The target is an acetyltransferase of the GNAT family from Rhodobacterales. The site of interest is a largely helical patch formed by two stretches of its chain.

Target sequence: MSRLVIRDGEPLDAGATGAILGQSVRDHRWMPQLYSEAENIAHLGRLIDLGWVRVAVDGVIRGFLAREGAYVHALYVARGARGSGIGRRLIEDAMAQVDQLELHTFEANAGARRFYLRMGFIEAERSDGARNDEGLPDIRYVWQAGRDATRARGERTGASA

The starting design is an 86-residue minibinder: MSEETKEKLIRYLRSLGAEPVEIVEGPSYFMLLLGPVDEEVVEKIRRVAEKYFKDYAFFVVERGGERYAYLAVALSEEPDLDLSKE

One stretch of the target site runs from Pro11 to Ala16. The other includes Glu37, Ala38, Ile41, Ala42, Gly45 and Asp49, with Ser36 in an adjoining loop. All structures and binding outcomes described here are computed rather than measured. Each round mutates the current lead, meaning the best design so far.

Round 1 makes F59V in the binder's third strand. The starting design cannot be placed reliably on the target, so Phe59 has no known partners. Set against the target, the variant shows a predicted loss in affinity. It has no dependable placement either, leaving no contacts to explain the loss.

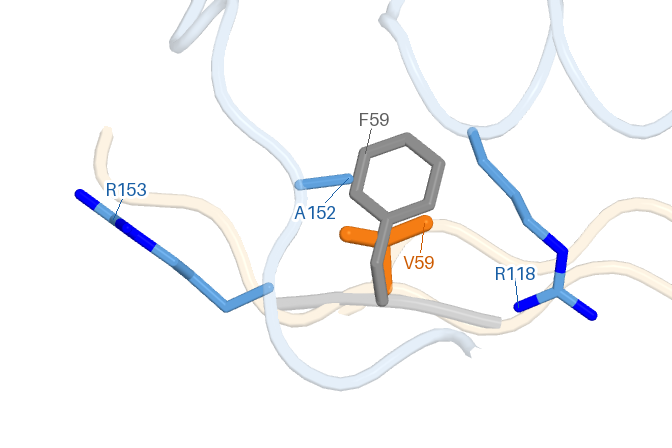
F59V near target Arg118, Ala152 and Arg153, with the old binder overlaid on the new pose; close-ups show old side chains in gray, new ones in orange and target residues in blue. In every panel, a dashed line is a polar contact in that particular model; the text follows the consensus of the predictions, so the two can differ.

Round 2, L33R/F59I/Y70F, changes strands 2, 3 and 4 at residues with no assignable contacts. Binding is expected to decrease relative to the current lead. The binder remains unplaced, and the effects of the added charge, the lost ring and the lost hydroxyl cannot be separated.

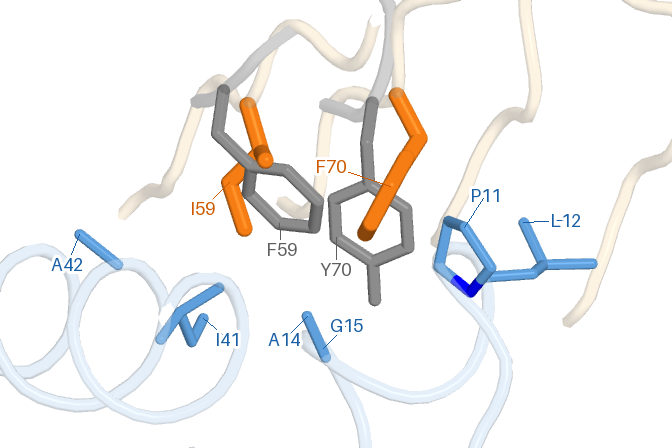
Y70F and F59I near target Pro11, Leu12 and Ile41, with the old binder overlaid on the new pose.

Round 3 alters the same three strands with M31D/R63H/Y70I, again without known partners for the old residues. This variant should bind about as well as the current lead, which stays. Its placement is uncertain, and the tie could mean either neutral mutations or effects that cancel.

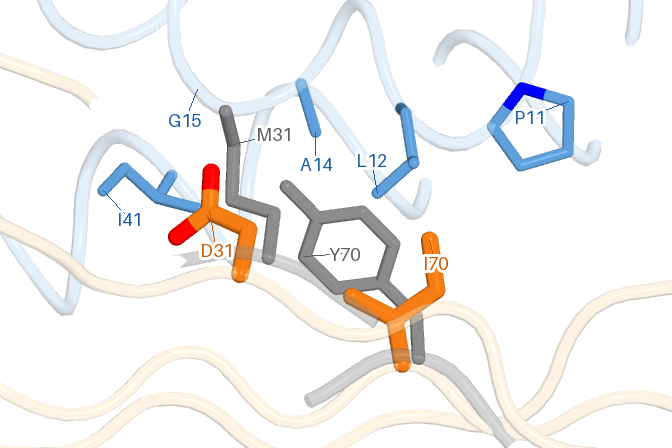
Y70I and M31D beside target Pro11, Leu12, Gly15 and Ile41.

Round 4, Y29L, replaces a strand 2 tyrosine whose contacts are undefined. When it is introduced into the current lead, predicted binding declines. An aromatic ring may be useful here, though there is no trustworthy complex to confirm that.

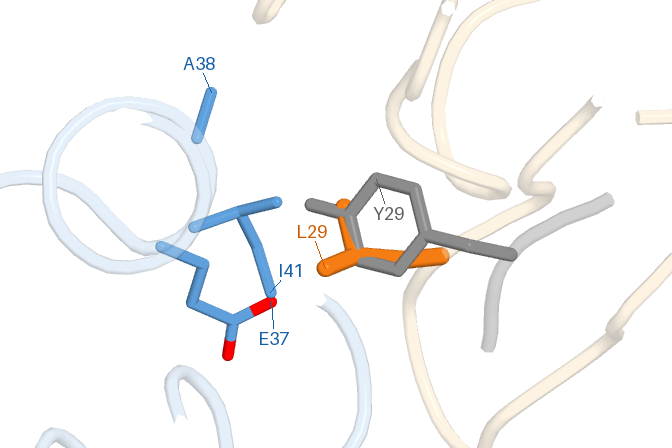
Y29L beside target Glu37, Ala38 and Ile41.

Round 5, E22W/Y56F, swaps a strand 1 acid for a large ring and removes a hydroxyl from strand 3. Neither old residue has established contacts. This form is predicted to perform worse than the current lead. It finds no clear binding mode, so the cause stays open.

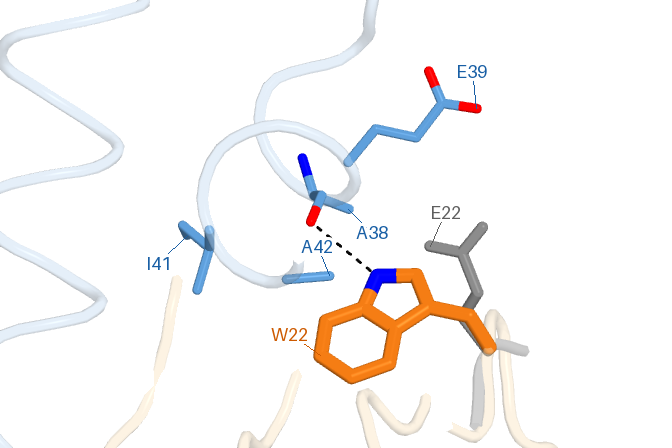
E22W near target Ala38, Glu39, Ile41 and Ala42, with the old binder overlaid on the new pose.

Round 6, F59G/E62R, removes one side chain and reverses the charge of another in strand 3, where partners are still unknown. Against the current lead, it likely loses on predicted binding. No reliable complex emerges. Glycine often destabilizes strands, which could contribute.

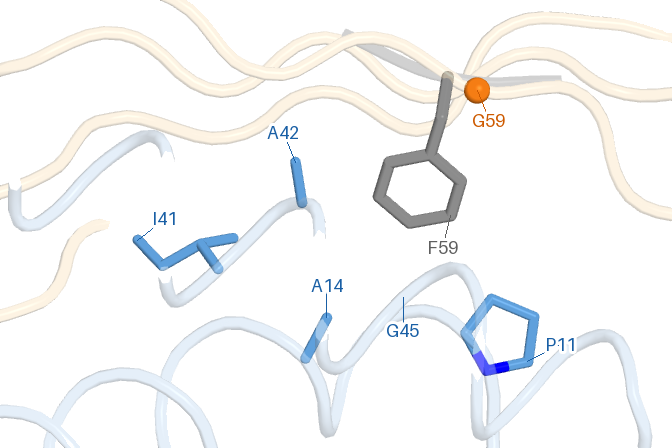
F59G beside target Ala14, Ile41, Ala42 and Gly45.

Round 7 applies V24K/Y29F to strands 1 and 2 of the still unplaced starting design. The computed result is a gain in affinity, and the variant becomes the current lead. It has a defined position, with binder Lys24 lying against target Leu12 and binder Phe29 against target Glu37, Ala38 and Ile41. Lysine's long hydrocarbon stem and a ring with no hydroxyl plausibly suit these nonpolar contacts, but neither mutation can be credited alone.

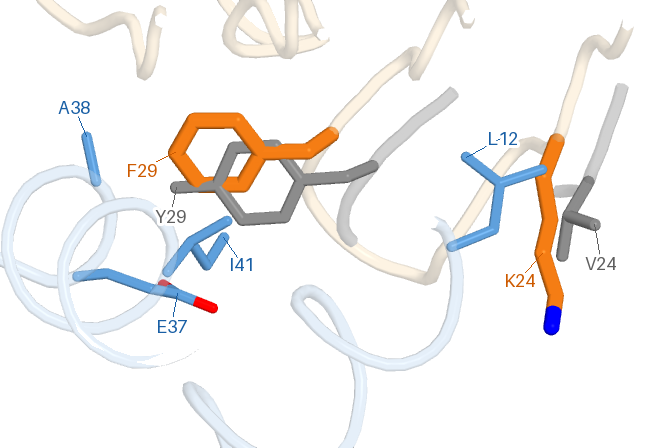
Y29F and V24K beside target Leu12, Glu37, Ala38 and Ile41.

Round 8 is F29Y/Y56I/E62Y. In the lead, Phe29 covers target Glu37, Ala38 and Ile41, Tyr56 grazes target Ala38, and the backbone of Glu62 hydrogen-bonds to target Asp49. With these mutations, binding is expected to weaken. The defined placement disappears. The restored hydroxyl at position 29 may disturb the ring's fit, though either other mutation could be responsible.

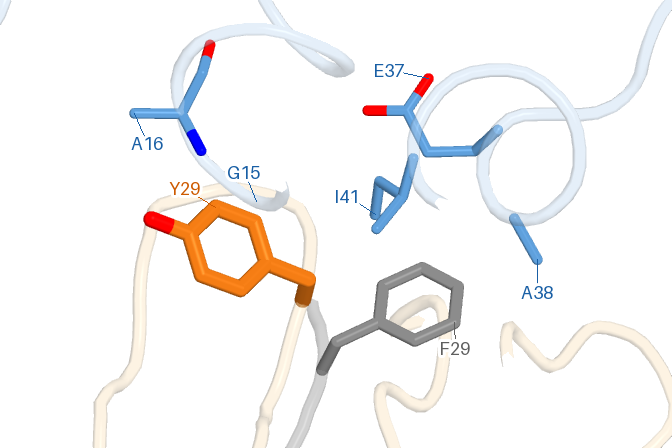
F29Y beside target Gly15, Ala16, Glu37 and Ile41.

Round 9, K24N/F59K, changes the lysine touching target Leu12 and the phenylalanine resting on target Ala42 and Gly45. The variant should bind far less tightly than the current lead, according to the prediction. It no longer docks convincingly. Alanine and glycine leave a shallow surface that suits a ring and offers little to a charge, so Lys59 is a plausible culprit, as is the shorter reach of Asn24.

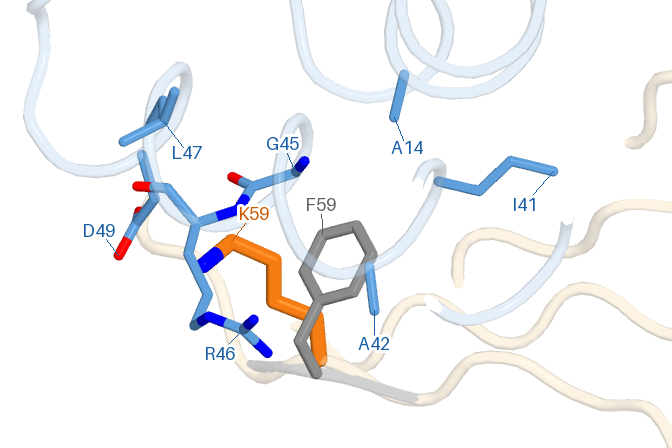
F59K near target Ala42, Gly45 and Arg46, with the variant overlaid on the earlier pose.

Round 10 is F29V/A57R/Y70D. All three old residues touch target Ile41. Phe29 also meets target Glu37 and Ala38, Ala57 meets target Ala42, and Tyr70 meets target Pro11 and Leu12. When the mutations enter the current lead, modelled binding declines sharply. The binder cannot be positioned reliably, probably because removing two rings and adding two charges dismantles the nonpolar cluster around target Ile41.

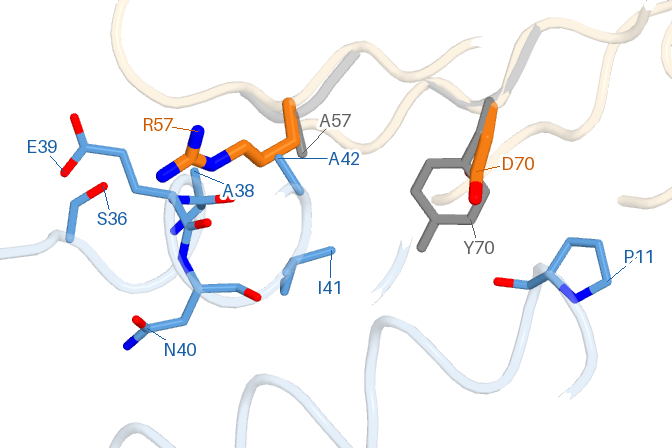
A57R and Y70D near target Pro11, Ala38, Ile41 and Ala42, with the variant overlaid on the earlier pose.

Round 11, D55V, replaces a strand 3 aspartate that only brushes target Ser36 and Ala38. This form is predicted to perform far worse than the current lead, and its placement becomes uncertain. Such light contacts do not explain so large a loss. Perhaps Asp55 supports the binder's local shape.

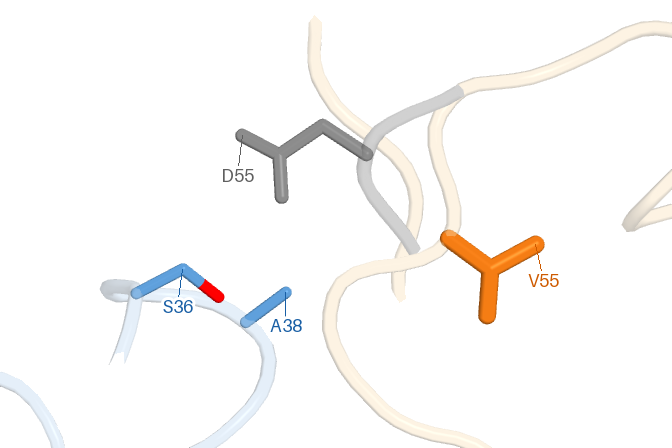
D55V near target Ser36 and Ala38, with the variant overlaid on the earlier pose.

Round 12, M31E, changes a strand 2 methionine in faint contact with target Leu12 and Gly15. It likely wins on predicted binding by a wide margin, and becomes the current lead. Glu31 hydrogen-bonds to the backbone of target Gly15. Binder Lys24 gains a hydrogen bond to the backbone of target Leu12, while binder Phe59 and Tyr70 now reach target Ala14. Glycine leaves its backbone accessible, and backbone NH groups near the start of a helix are good partners for a carboxylate, so Glu31 may act as an anchor that seats its neighbours.

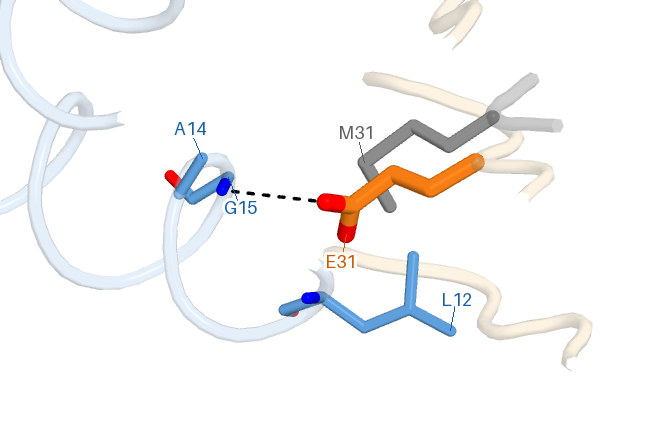
M31E beside target Leu12, Ala14 and Gly15.

Round 13 is E31L/Y56D/A57L. Beforehand, Glu31 bonds to target Gly15, Tyr56 skims target Ala38, and Ala57 nestles among target Ala38, Ile41 and Ala42. The variant shows a large computed loss in affinity and has no settled placement. A leucine side chain cannot supply the hydrogen bond at position 31 and may be too bulky at 57, although the individual costs are unknown.

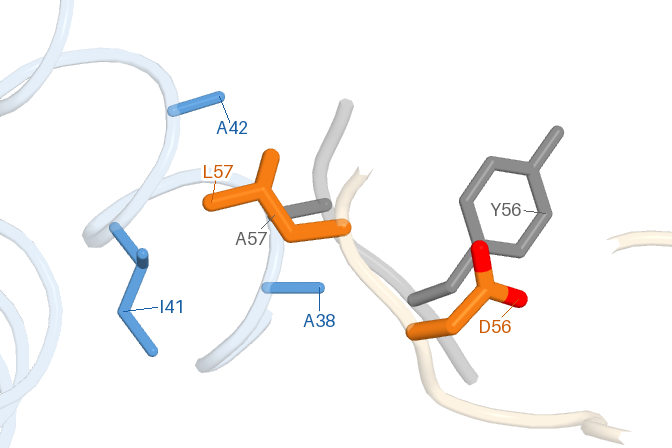
A57L and Y56D beside target Ala38, Ile41 and Ala42.

Round 14, K24V/F29Y/E31Q, changes the residues bonded to the backbones of target Leu12 and Gly15, along with the ring over target Glu37, Ala38 and Ile41. Binding is expected to decrease relative to the current lead.

The interface rearranges. Val24 makes no lasting contact, Tyr29 lies against target Gly15 and Ile41 and bonds to the backbone of target Ala16, and Gln31 bonds to the backbones of target Leu12 and Gly15. Binder Ser28 and Asp55 gain hydrogen bonds to target Glu37 and Ser36, respectively, while Val61 loses its packing with target Asp49 and Tyr70 with target Pro11. The extra hydrogen bonds apparently fail to repay the lost packing and charges.

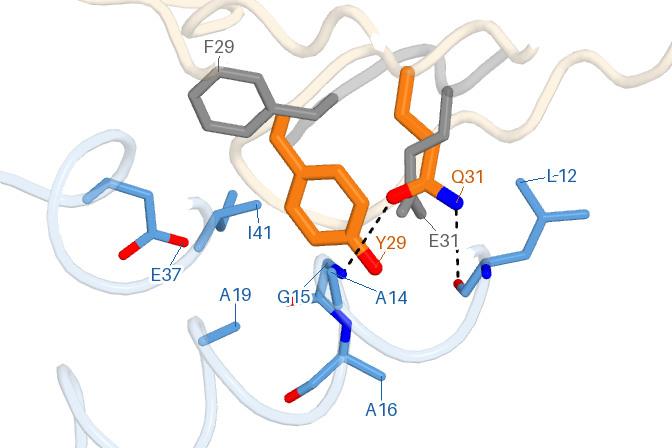
F29Y and E31Q beside target Leu12, Gly15, Ala16 and Ile41.

Round 15 is L16I/A49G/Y56F. Binder Leu16 and Ala49, in helices 1 and 2, have no persistent contact with the target, and Tyr56 just reaches target Ala38. The variant is predicted to bind more tightly, and it becomes the current lead. The helix positions stay out of contact, Phe56 keeps the same light touch, and Phe59 loses contact with target Ala42. These contacts do not account for the gain, which might come from a subtle change within the binder's fold.

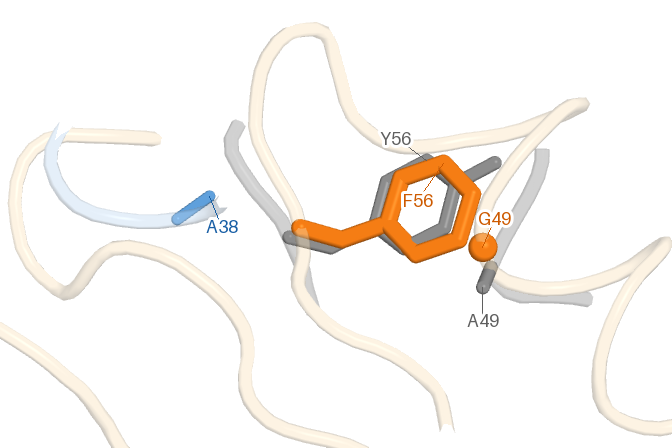
Y56F and A49G, shown with target Ala38.

Round 16, E31T, changes only the glutamate bonded to target Gly15. When it is introduced, predicted binding falls steeply below that of the current lead. Thr31 merely grazes target Leu12. Binder Lys24 loses both its hydrogen bond and its packing with that leucine, and binder Leu33 parts from target Pro11. Threonine is probably too short to make the bond, which supports the idea that Glu31 holds this side of the interface in place.

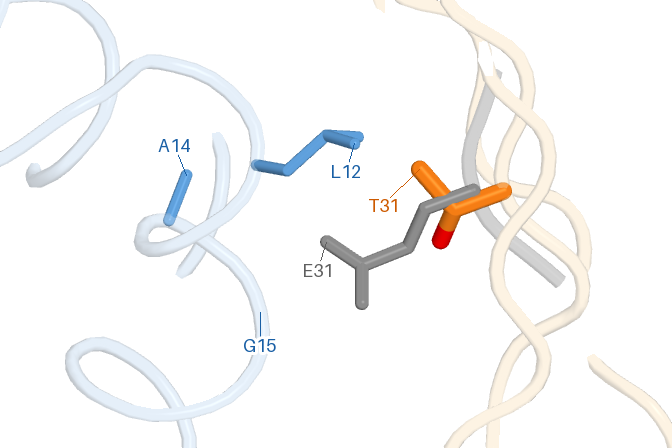
E31T beside target Leu12, Ala14 and Gly15.

Round 17, K24I/A57E, replaces the lysine that holds target Leu12 and the alanine facing target Ala38, Ile41 and Ala42. Against the current lead, it likely loses heavily on modelled binding. No dependable complex remains. Isoleucine has no side-chain hydrogen-bond donor, and glutamate would bring bulk and charge to a close nonpolar contact, so both may contribute.

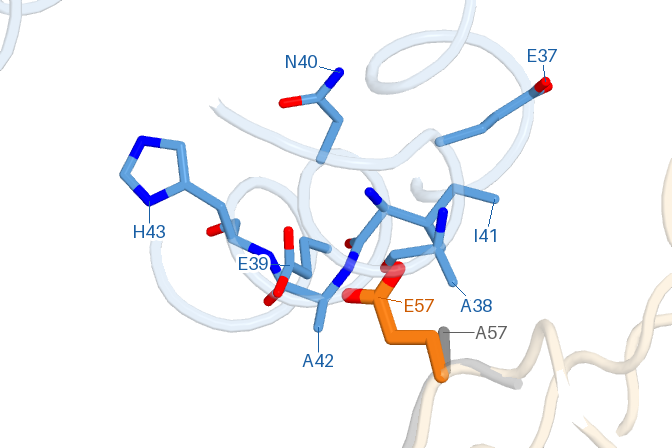
A57E near target Ala38, Ile41 and Ala42, with the variant overlaid on the earlier pose.

Round 18, A57I, changes just that alanine against target Ala38, Ile41 and Ala42. This form is predicted to perform far worse than the current lead. Ile57 touches the same residues, but binder Phe59 leaves target Ala14, and binder Glu22 comes close to the like charge of target Glu10. A new salt bridge from Lys24 to target Asp13 and a hydrogen bond from Ser28 to target Glu37 do not compensate. The larger side chain probably wedges the binder out of position, consistent with the large losses in every variant that enlarges residue 57.

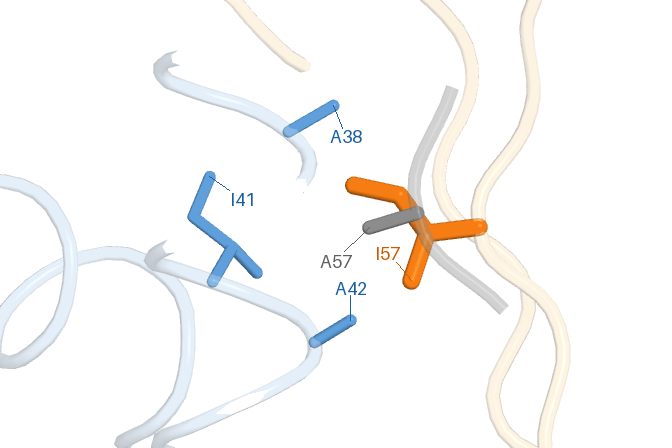
A57I beside target Ala38, Ile41 and Ala42.

The best design overall is the lead from round 15, carrying L16I/V24K/Y29F/M31E/A49G/Y56F. It is predicted to bind far better than the start, through a confidently modelled interface.

Final sequence: MSEETKEKLIRYLRSIGAEPVEIKEGPSFFELLLGPVDEEVVEKIRRVGEKYFKDFAFFVVERGGERYAYLAVALSEEPDLDLSKE

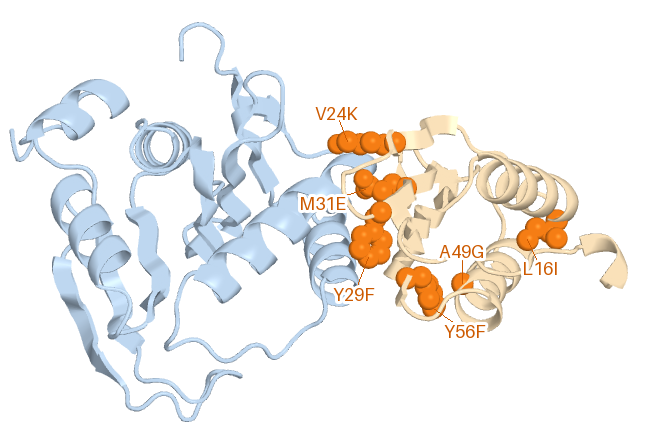
The whole final complex, with the target in pale blue, the binder in pale orange and side chains that differ from the start as orange spheres.

Against this target, the predictions favor a sheet that lies close to the helices and hydrogen-bonds to accessible backbone. The clearest preferences are glutamate at binder position 31, long enough to reach target Gly15, and a small alanine at 57, facing target Ala38, Ile41 and Ala42. Lys24, bonded to target Leu12, and Phe29, over target Glu37, Ala38 and Ile41, are favored as a pair.

Aromatic rings also appear to suit binder position 59, over target Ala14 and Gly45, and position 70, spanning target Pro11, Leu12, Ala14 and Ile41, though most of that evidence comes from combined mutations. Binder Glu22, Leu33 and Val61 complete the packing around target Pro11 and Leu12, and the backbone of Glu62 bonds to target Asp49.

The predictions argue against enlarging binder residue 57, shortening Glu31, putting charges in place of the interface rings, or exchanging Asp55 for valine, however light its contacts look. They favor preserving this close fit over adding polar contacts that come with a rearranged interface.